The target was a peptide-methionine (R)-S-oxide reductase from a nematode of the order Rhabditida, a type of enzyme that repairs oxidized methionine.

Target sequence: MKVLPPETYEVARNSGTEPAFSGAFDKFFEKGRYMCLCCGAELFNSDSKYWSGCGWPAFSKSIDNDLNIVRVPDNSHGMKRVEVKCKNCNAHLGHVFDDGPKETGERYCINSVCMAFEKAE

Starting nanobody sequence: QVQLQESGGGLVQAGGSLRLSCAASGGSFGLPTMAWFRQAPGKAREFAAGIFTAKSRTDYEDSVKGRFTISRDNAKNTMYLQMNSLKPEDTAVYYCAANYVFDRRSWRREESYDYWGKGTQVTVSS

Folding the sequences together gives this model.
């Protein structure tokens, strides 16, 4: 059972109602932490955020090697992708790809509408 | 694109209660940082209460602590302000404000909020 509000869940499930380059965190690089909008589980540090040019927020790694992230194979839309979901509340976050920066080789591509941000001191 | 709509204002006797609502709409779903500001006649607009929904963190201006309770219904994308034990000095236009970014050092400042409602009048009579 999803603990997310119905509206939030429907938007996330409908594959990025957020157009490319339009999300609140797409061109956003303030220092702080990204967390699941619905449950507050910490997901990414701003230090891992980078400009990938893909049109959505991109991170090279998660907090503590997917402490709060679960990976699920996703063959939808004729593509072989890996979905990432919040481990605590099962909310859809986005996908992870193997074309990321050299340090990790990974790119987490995450919908802005799935995250809240707390600015660092 | 984001629209905030306040409701629930009105006239109430001192000691009474009101509940304000702020419904958010307009494309993107709820903004995680929301607040109520108020502007008394002839005064600057000031912070009354704030909420950061991802961590259920709240904050209150000292004169309303214990009397006002801010809350949010994520399913309805609506923030509330329960105002109890109202005093004449609570008379003001109450504004709903919101932002995507939470900064605990500055969330009492109106400059931290990009989205604003048009306000709802609260009048507390003696």
């Amino acid at each position: 059972m999803k603990v997310l509000p119905p509206e939030t869940y429907e938007v996330a499930r409908n594959s990025g109602t957020e157009p490319a380059f339009s999300g609140a965190f797409d061109k956003f690089f303030e220092k702080g932490r990204y967390m699941c909008l619905c449950c507050g589980a910490e997901l990414f540090n701003s230090d891992s955020k980078y400009w990938s040019g893909c049109g959505w927020p991109a991170f090279s790694k998660s907090i503590d090697n997917d402490l709060n992230i679960v990976r699920v194979p996703d063959n939808s839309h004729g593509m072989k992708r890996v979905e990432v979901k919040c481990k605590n509340c099962n909310a859809h976050l986005g996908h992870v790809f193997d074309d990321g920066p050299k340090e990790t080789g990974e790119r987490y591509c995450i919908n802005s509408v799935c995250m809240a941000f707390e600015k660092a001191e | 694109q984001v629209q905030l709509q306040e409701s629930g204002g009105g006239l109430v006797q001192a000691g009474g209660s009101l509940r304000l609502s702020c419904a958010a709409s307009g494309g993107s779903f709820g903004l995680p940082t929301m607040a109520w500001f108020r502007q008394a006649p002839g005064k600057a607009r000031e912070f009354a209460a704030g909420i950061f929904t991802a961590k259920s963190r709240t904050d209150y201006e000292d004169s309303v602590k214990g009397r006002f309770t801010i809350s949010r219904d994520n399913a309805k994308n609506t923030m509330y302000l329960q105002m109890n034990s109202l005093k004449p000095e609570d008379t003001a236009v109450y504004y709903c404000a919101a932002n995507y970014v939470f900064d605990r050092r500055s969330w009492r400042r109106e400059e931290s909020y990009d989205y604003w409602g048009k306000g709802t009048q609260v009048t507390v009579s003696s």

The site centred on the target's strand residues M35, A116, F117, E118 and K119, flanked by loops and by helical V113. From the nanobody, CDR1 reached target L37, V113 and A116, while CDR2 covered M35 and paired with the acidic E42 and E118. CDR3 lay along F117 to K119, extending to A24, F25, F28 and E121.

Numbering runs sequentially along each chain and follows no antibody scheme. All structures and outcomes here were computed, and none was measured in a laboratory. Each variant changed only the binder and was compared with the parent, the best design up to that point.

## Variant 1: A54P

A54P was predicted to improve binding. In CDR2, alanine had rested on target M35 and made a backbone hydrogen bond with G40. Proline gave up that bond but lay against both M35 and L37, while binder F29 lost touch with target V113. The compact, nonpolar ring probably suited this hydrophobic patch and may also have stiffened the loop. This variant became the parent.

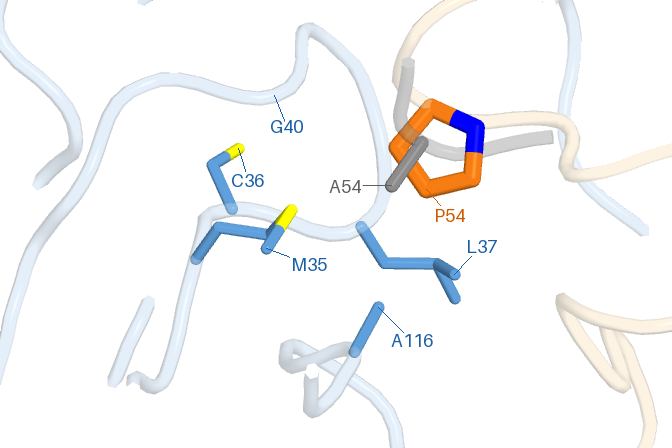
A54P near target M35, L37, G40 and A116, with the old side chain gray, the new one orange and target residues blue. Dashes in these pictures mark polar contacts in a single prediction; a bond that most other predictions lack is treated as absent in the text.

## Variant 2: G30N+R57L

With G30N+R57L, the modelled interface improved again. Asparagine in CDR1 only grazed target L37, as glycine had. Leucine in CDR2 gave up the arginine's salt bridge to target E118 and found no lasting partner, and the binder settled differently. These contacts did not explain the gain, and neither change was tested alone. Both were carried forward.

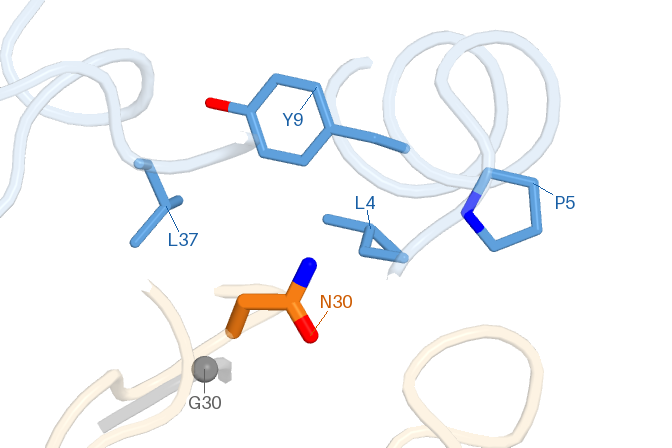
G30N with target L4, P5, Y9 and L37.

## Variant 3: S56G

S56G was expected neither to help nor to hurt. This CDR2 position made no consistent contact with the target as serine or as glycine. Although the binder moved, the serine side chain seemed to contribute little. The parent was kept.

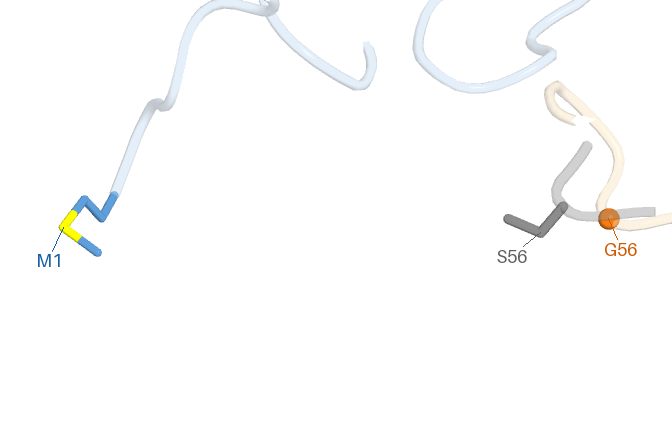
S56G with target M1.

## Variant 4: F29S+S56G

F29S+S56G left predicted binding about the same. In the parent, binder F29 was back against target V113. Serine exchanged that hydrophobic contact for a hydrogen bond, involving backbone, with target E7, and the binder shifted. G56 again had no partner. The aromatic ring at 29 appeared dispensable, but neither change was adopted here.

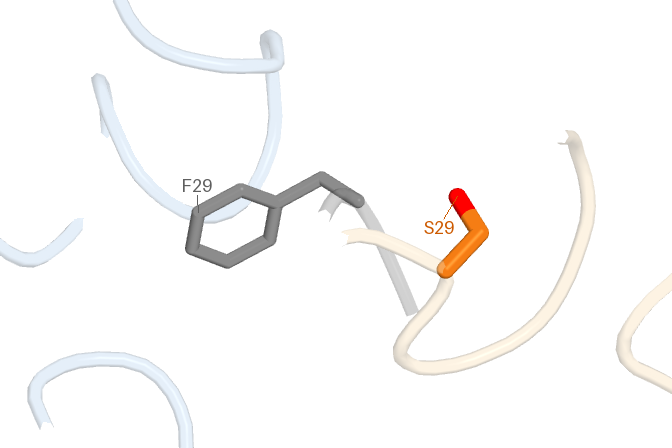
F29S, with the old binder laid onto the new pose and no target residue close enough to draw.

## Variant 5: N30H+F102L

N30H+F102L was predicted to impair binding. Histidine sat more fully against target L37 than asparagine had. In CDR3, leucine preserved the phenylalanine's backbone hydrogen bonds with target F117 and K119 and its contact with E118, though the binder's placement altered. Leucine may have covered the strand less well than a flat ring, or histidine may have disturbed CDR1, but the contacts could not settle this. Both changes were dropped.

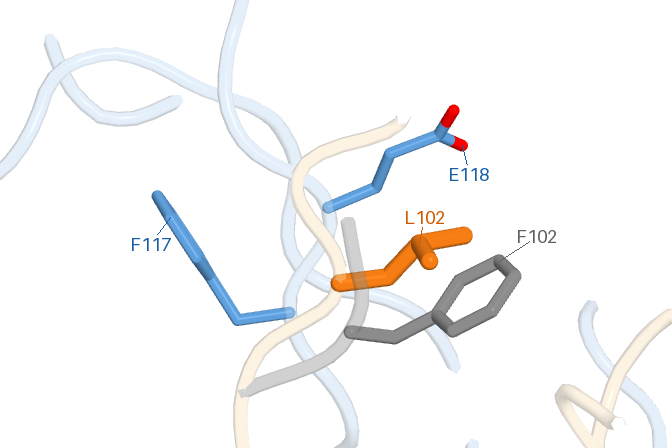
F102L beside target F117 and E118.

## Variant 6: S28N+F29S+S112G

S28N+F29S+S112G brought a predicted gain. Binder residue 28, previously without a partner, now met target V113 as asparagine, while residue 29 lost its V113 contact on becoming serine. Binder position 112, in CDR3, stayed off the target as glycine. The nanobody repositioned, bringing its R105 near the similarly charged target K119.

Handing V113 from one CDR1 residue to its neighbour may have let the loop sit more comfortably, though no single change could be credited. All three entered the new parent.

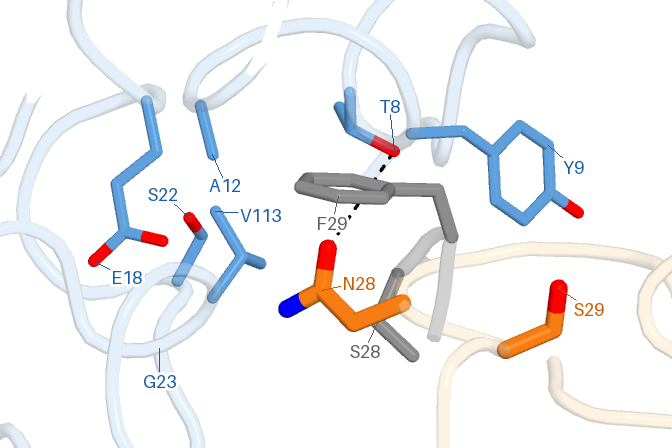
S28N and F29S with target residues including Y9, E18, S22 and V113.

## Variant 7: G26R

The modelled interface was no better or worse with G26R. Neither glycine nor arginine engaged the target reliably from this spot at the start of CDR1, so the added charge apparently had nothing to pair with. The parent stayed.

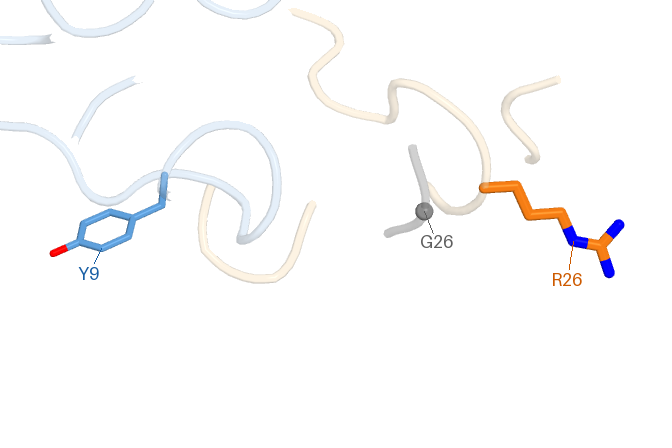
G26R with target Y9.

## Variant 8: R105S

R105S gave neither a predicted gain nor a loss. The CDR3 arginine had lain against target E121, but also near the positive K119. Serine removed that like-charge pairing and only brushed E121. The binder moved, and its D103 formed a salt bridge with target K119. Better electrostatics may have offset the lost contact, and the change was not kept.

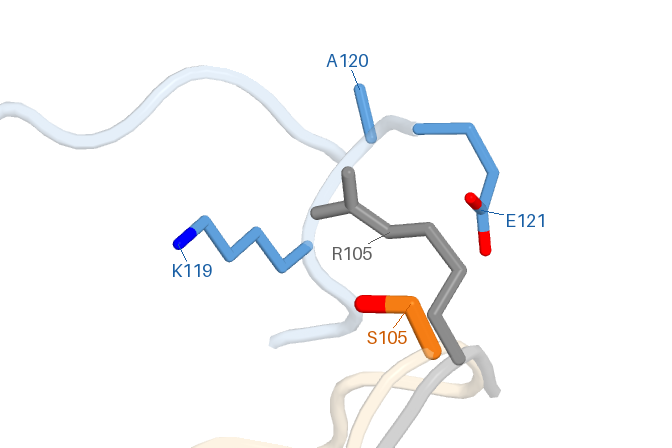
R105S beside target K119, A120 and E121.

## Variant 9: G27K+Y100R+D103S

Predicted binding held level with G27K+Y100R+D103S. Lysine in CDR1 just reached target P19, where glycine had had no partner. In CDR3, arginine kept the tyrosine's contact with target A24 and added F25, while serine stayed against K119 and hydrogen-bonded to E121. Binder R105 also no longer sat close to target K119.

These favorable-looking contacts brought no net benefit, although opposing effects could have been hidden within the combination. The parent was retained.

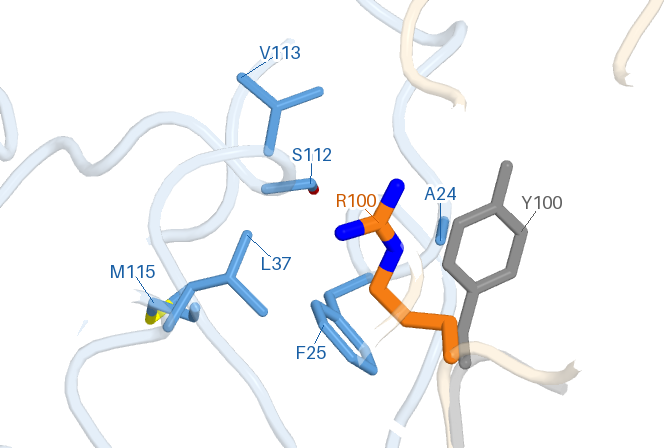
Y100R with target residues including A24, F25, L37 and V113.

## Variant 10: R105Q

R105Q was not expected to alter binding appreciably. Like serine, glutamine removed the positive charge near target K119 and made only slight contact with E121. Elsewhere, binder N30 gained contacts with target P5 and T8, including a hydrogen bond to T8. Position 105 again appeared not to need arginine, but the parent remained in place.

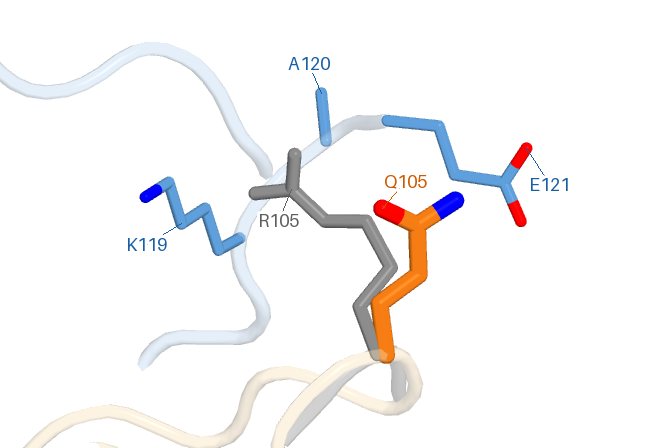
R105Q beside target K119, A120 and E121.

## Variant 11: N28Y

N28Y made no real difference to the modelled interface. Tyrosine leaned on target V113 as asparagine had, with some movement of the binder. Since a small amide and a large ring served about equally, this contact seemed undemanding about side-chain chemistry. N28 was kept.

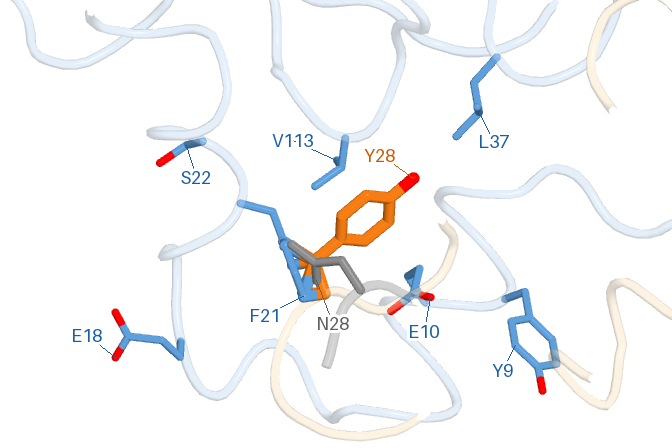
N28Y with target residues including Y9, F21, L37 and V113.

## Variant 12: P54A+F102Y+R105Y

The modelled interface deteriorated with P54A+F102Y+R105Y. In the parent, proline spanned target M35, L37 and A116, whereas alanine reached only M35. Y102 kept the backbone bonds to target F117 and K119 and the contact with E118. Y105 lay against E121 without bringing a charge near K119.

As the binder shifted, its K55 switched salt-bridge partners from target E42 to E118, and its framework residues N74 and A75 met target P5 and V3. Thinner hydrophobic contact at 54 was a plausible cause, consistent with variant 1, but the tyrosines could have contributed. None of the changes was retained.

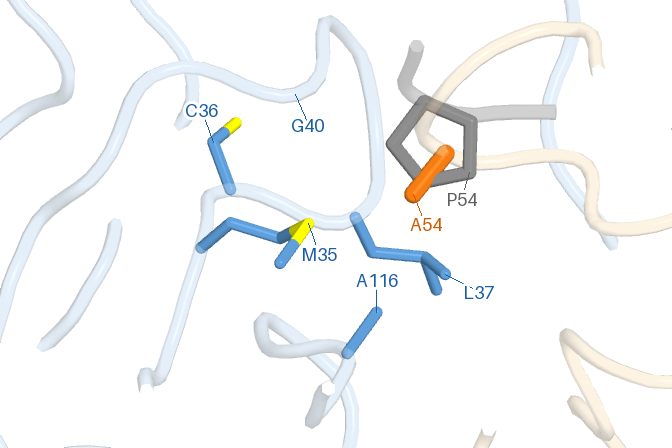
P54A with target M35, C36, L37, G40 and A116.

## Variant 13: P54Y+Y100W

P54Y+Y100W produced a large predicted loss. Y54 kept the proline's partners, added target C39 and G40, and hydrogen-bonded to the backbone of L37. W100 exchanged the contact with target A24 for a backbone bond with F117.

The binder was displaced, and its P32, F52 and K55 lost their contacts with target L37, A116 and M35, respectively. New salt bridges from binder K55 to target E118 and binder D103 to target K119 did not compensate. One or both bulky rings probably pushed neighbouring residues off the hydrophobic patch. The variant was discarded.

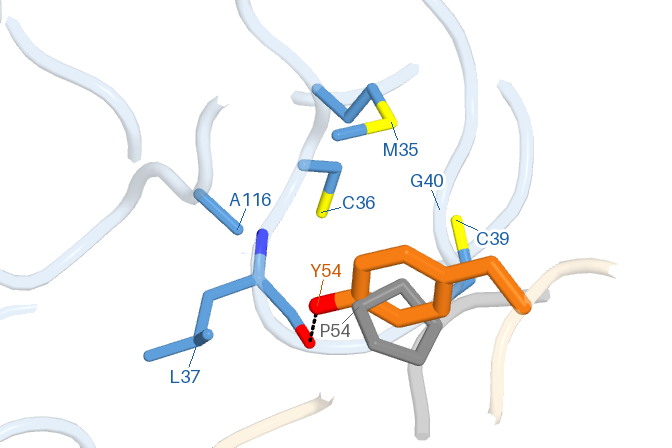
P54Y with target M35, L37, C39, G40 and A116.

## Variant 14: S29M

With S29M, predicted binding was essentially unchanged. The binder moved, but methionine found no more of a foothold on the target than serine had. A hydrophobic side chain seemed to offer nothing here, and the parent stood.

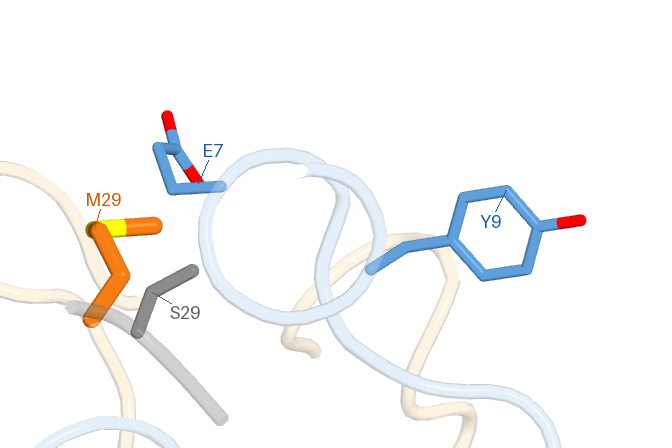
S29M with target E7 and Y9.

## Variant 15: P54M+R105N

P54M+R105N was expected to hurt binding. Methionine touched target M35, L37 and A116, just as proline had, while asparagine shed the charge near K119 and scarcely reached E121. In the altered pose, binder F52 left target A116, and binder K55 abandoned M35 and E42 for E118. Binder N30 also picked up target P5.

Because serine and glutamine had been tolerated at 105, methionine was the likelier cause. Neither change was carried forward.

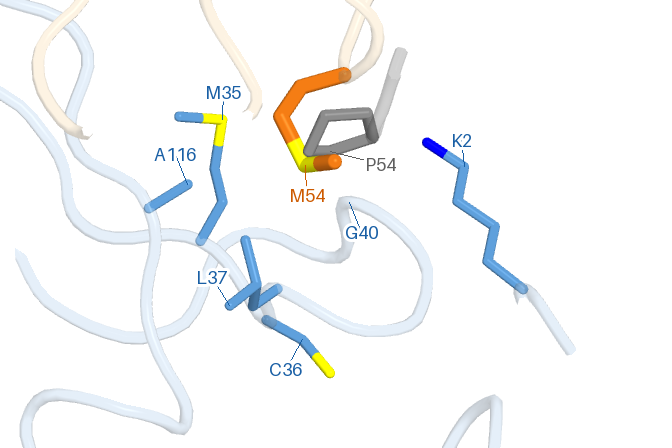
P54M with target residues including K2, M35, L37 and A116.

## Variant 16: P54M

P54M alone was predicted to impair binding, showing that the methionine was sufficient for a loss. It again retained the proline's partners, but binder F52 moved from target A116 to E118, and binder K55 lost M35. Salt bridges appeared from binder K55 to target E118 and binder D103 to target K119, without rescuing the variant. The longer, flexible side chain probably failed to hold its CDR2 neighbours in place as proline did. P54 was kept.

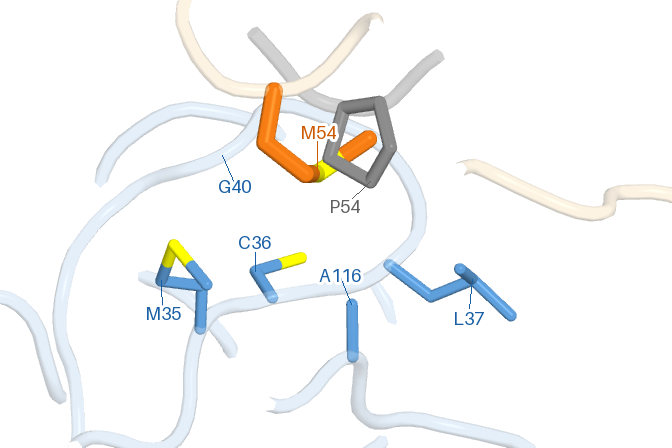
P54M with target M35, C36, L37, G40 and A116.

## The resulting design and its target

The best design overall was variant 6, carrying S28N+F29S+G30N+A54P+R57L+S112G. It was predicted to bind far better than the starting nanobody, with moderate confidence in the modelled interface.

Final sequence: QVQLQESGGGLVQAGGSLRLSCAASGGNSNLPTMAWFRQAPGKAREFAAGIFTPKSLTDYEDSVKGRFTISRDNAKNTMYLQMNSLKPEDTAVYYCAANYVFDRRSWRREEGYDYWGKGTQVTVSS

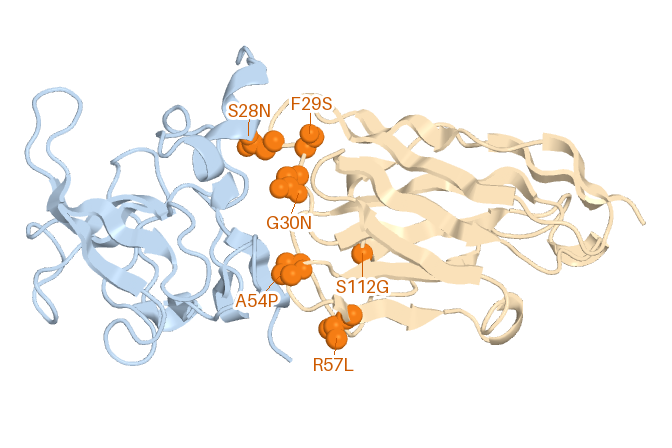
The whole final complex, with the target pale blue, the binder pale orange and side chains that differ from the start as orange spheres.

The predictions favored close, nonpolar coverage of target M35, L37 and A116 by binder P32, F52 and P54. The clearest preference was for proline at 54: alanine covered less, while variants with methionine or tyrosine lost neighbouring contacts.

CDR3 supplied the other anchor, with V101 against target F28 and F117, and F102 bonded through its backbone to F117 and K119. Phenylalanine was the safer choice at 102, although its replacements were only tested alongside other changes. Salt bridges from binder K55 to target E42 and binder R104 to target E118 completed the interface. Like P32, F52 and V101, these two binder residues were never varied, so their value was inferred from the structure alone.

The edges were more permissive. Binder position 28 covered target V113 as asparagine or tyrosine, 105 accepted arginine or a neutral polar residue, and 26, 29 and 56 showed no clear preference. What the predictions argued against was extra bulk at 54, and accepting new salt bridges or peripheral contacts at the cost of the fit over target M35, L37 and A116.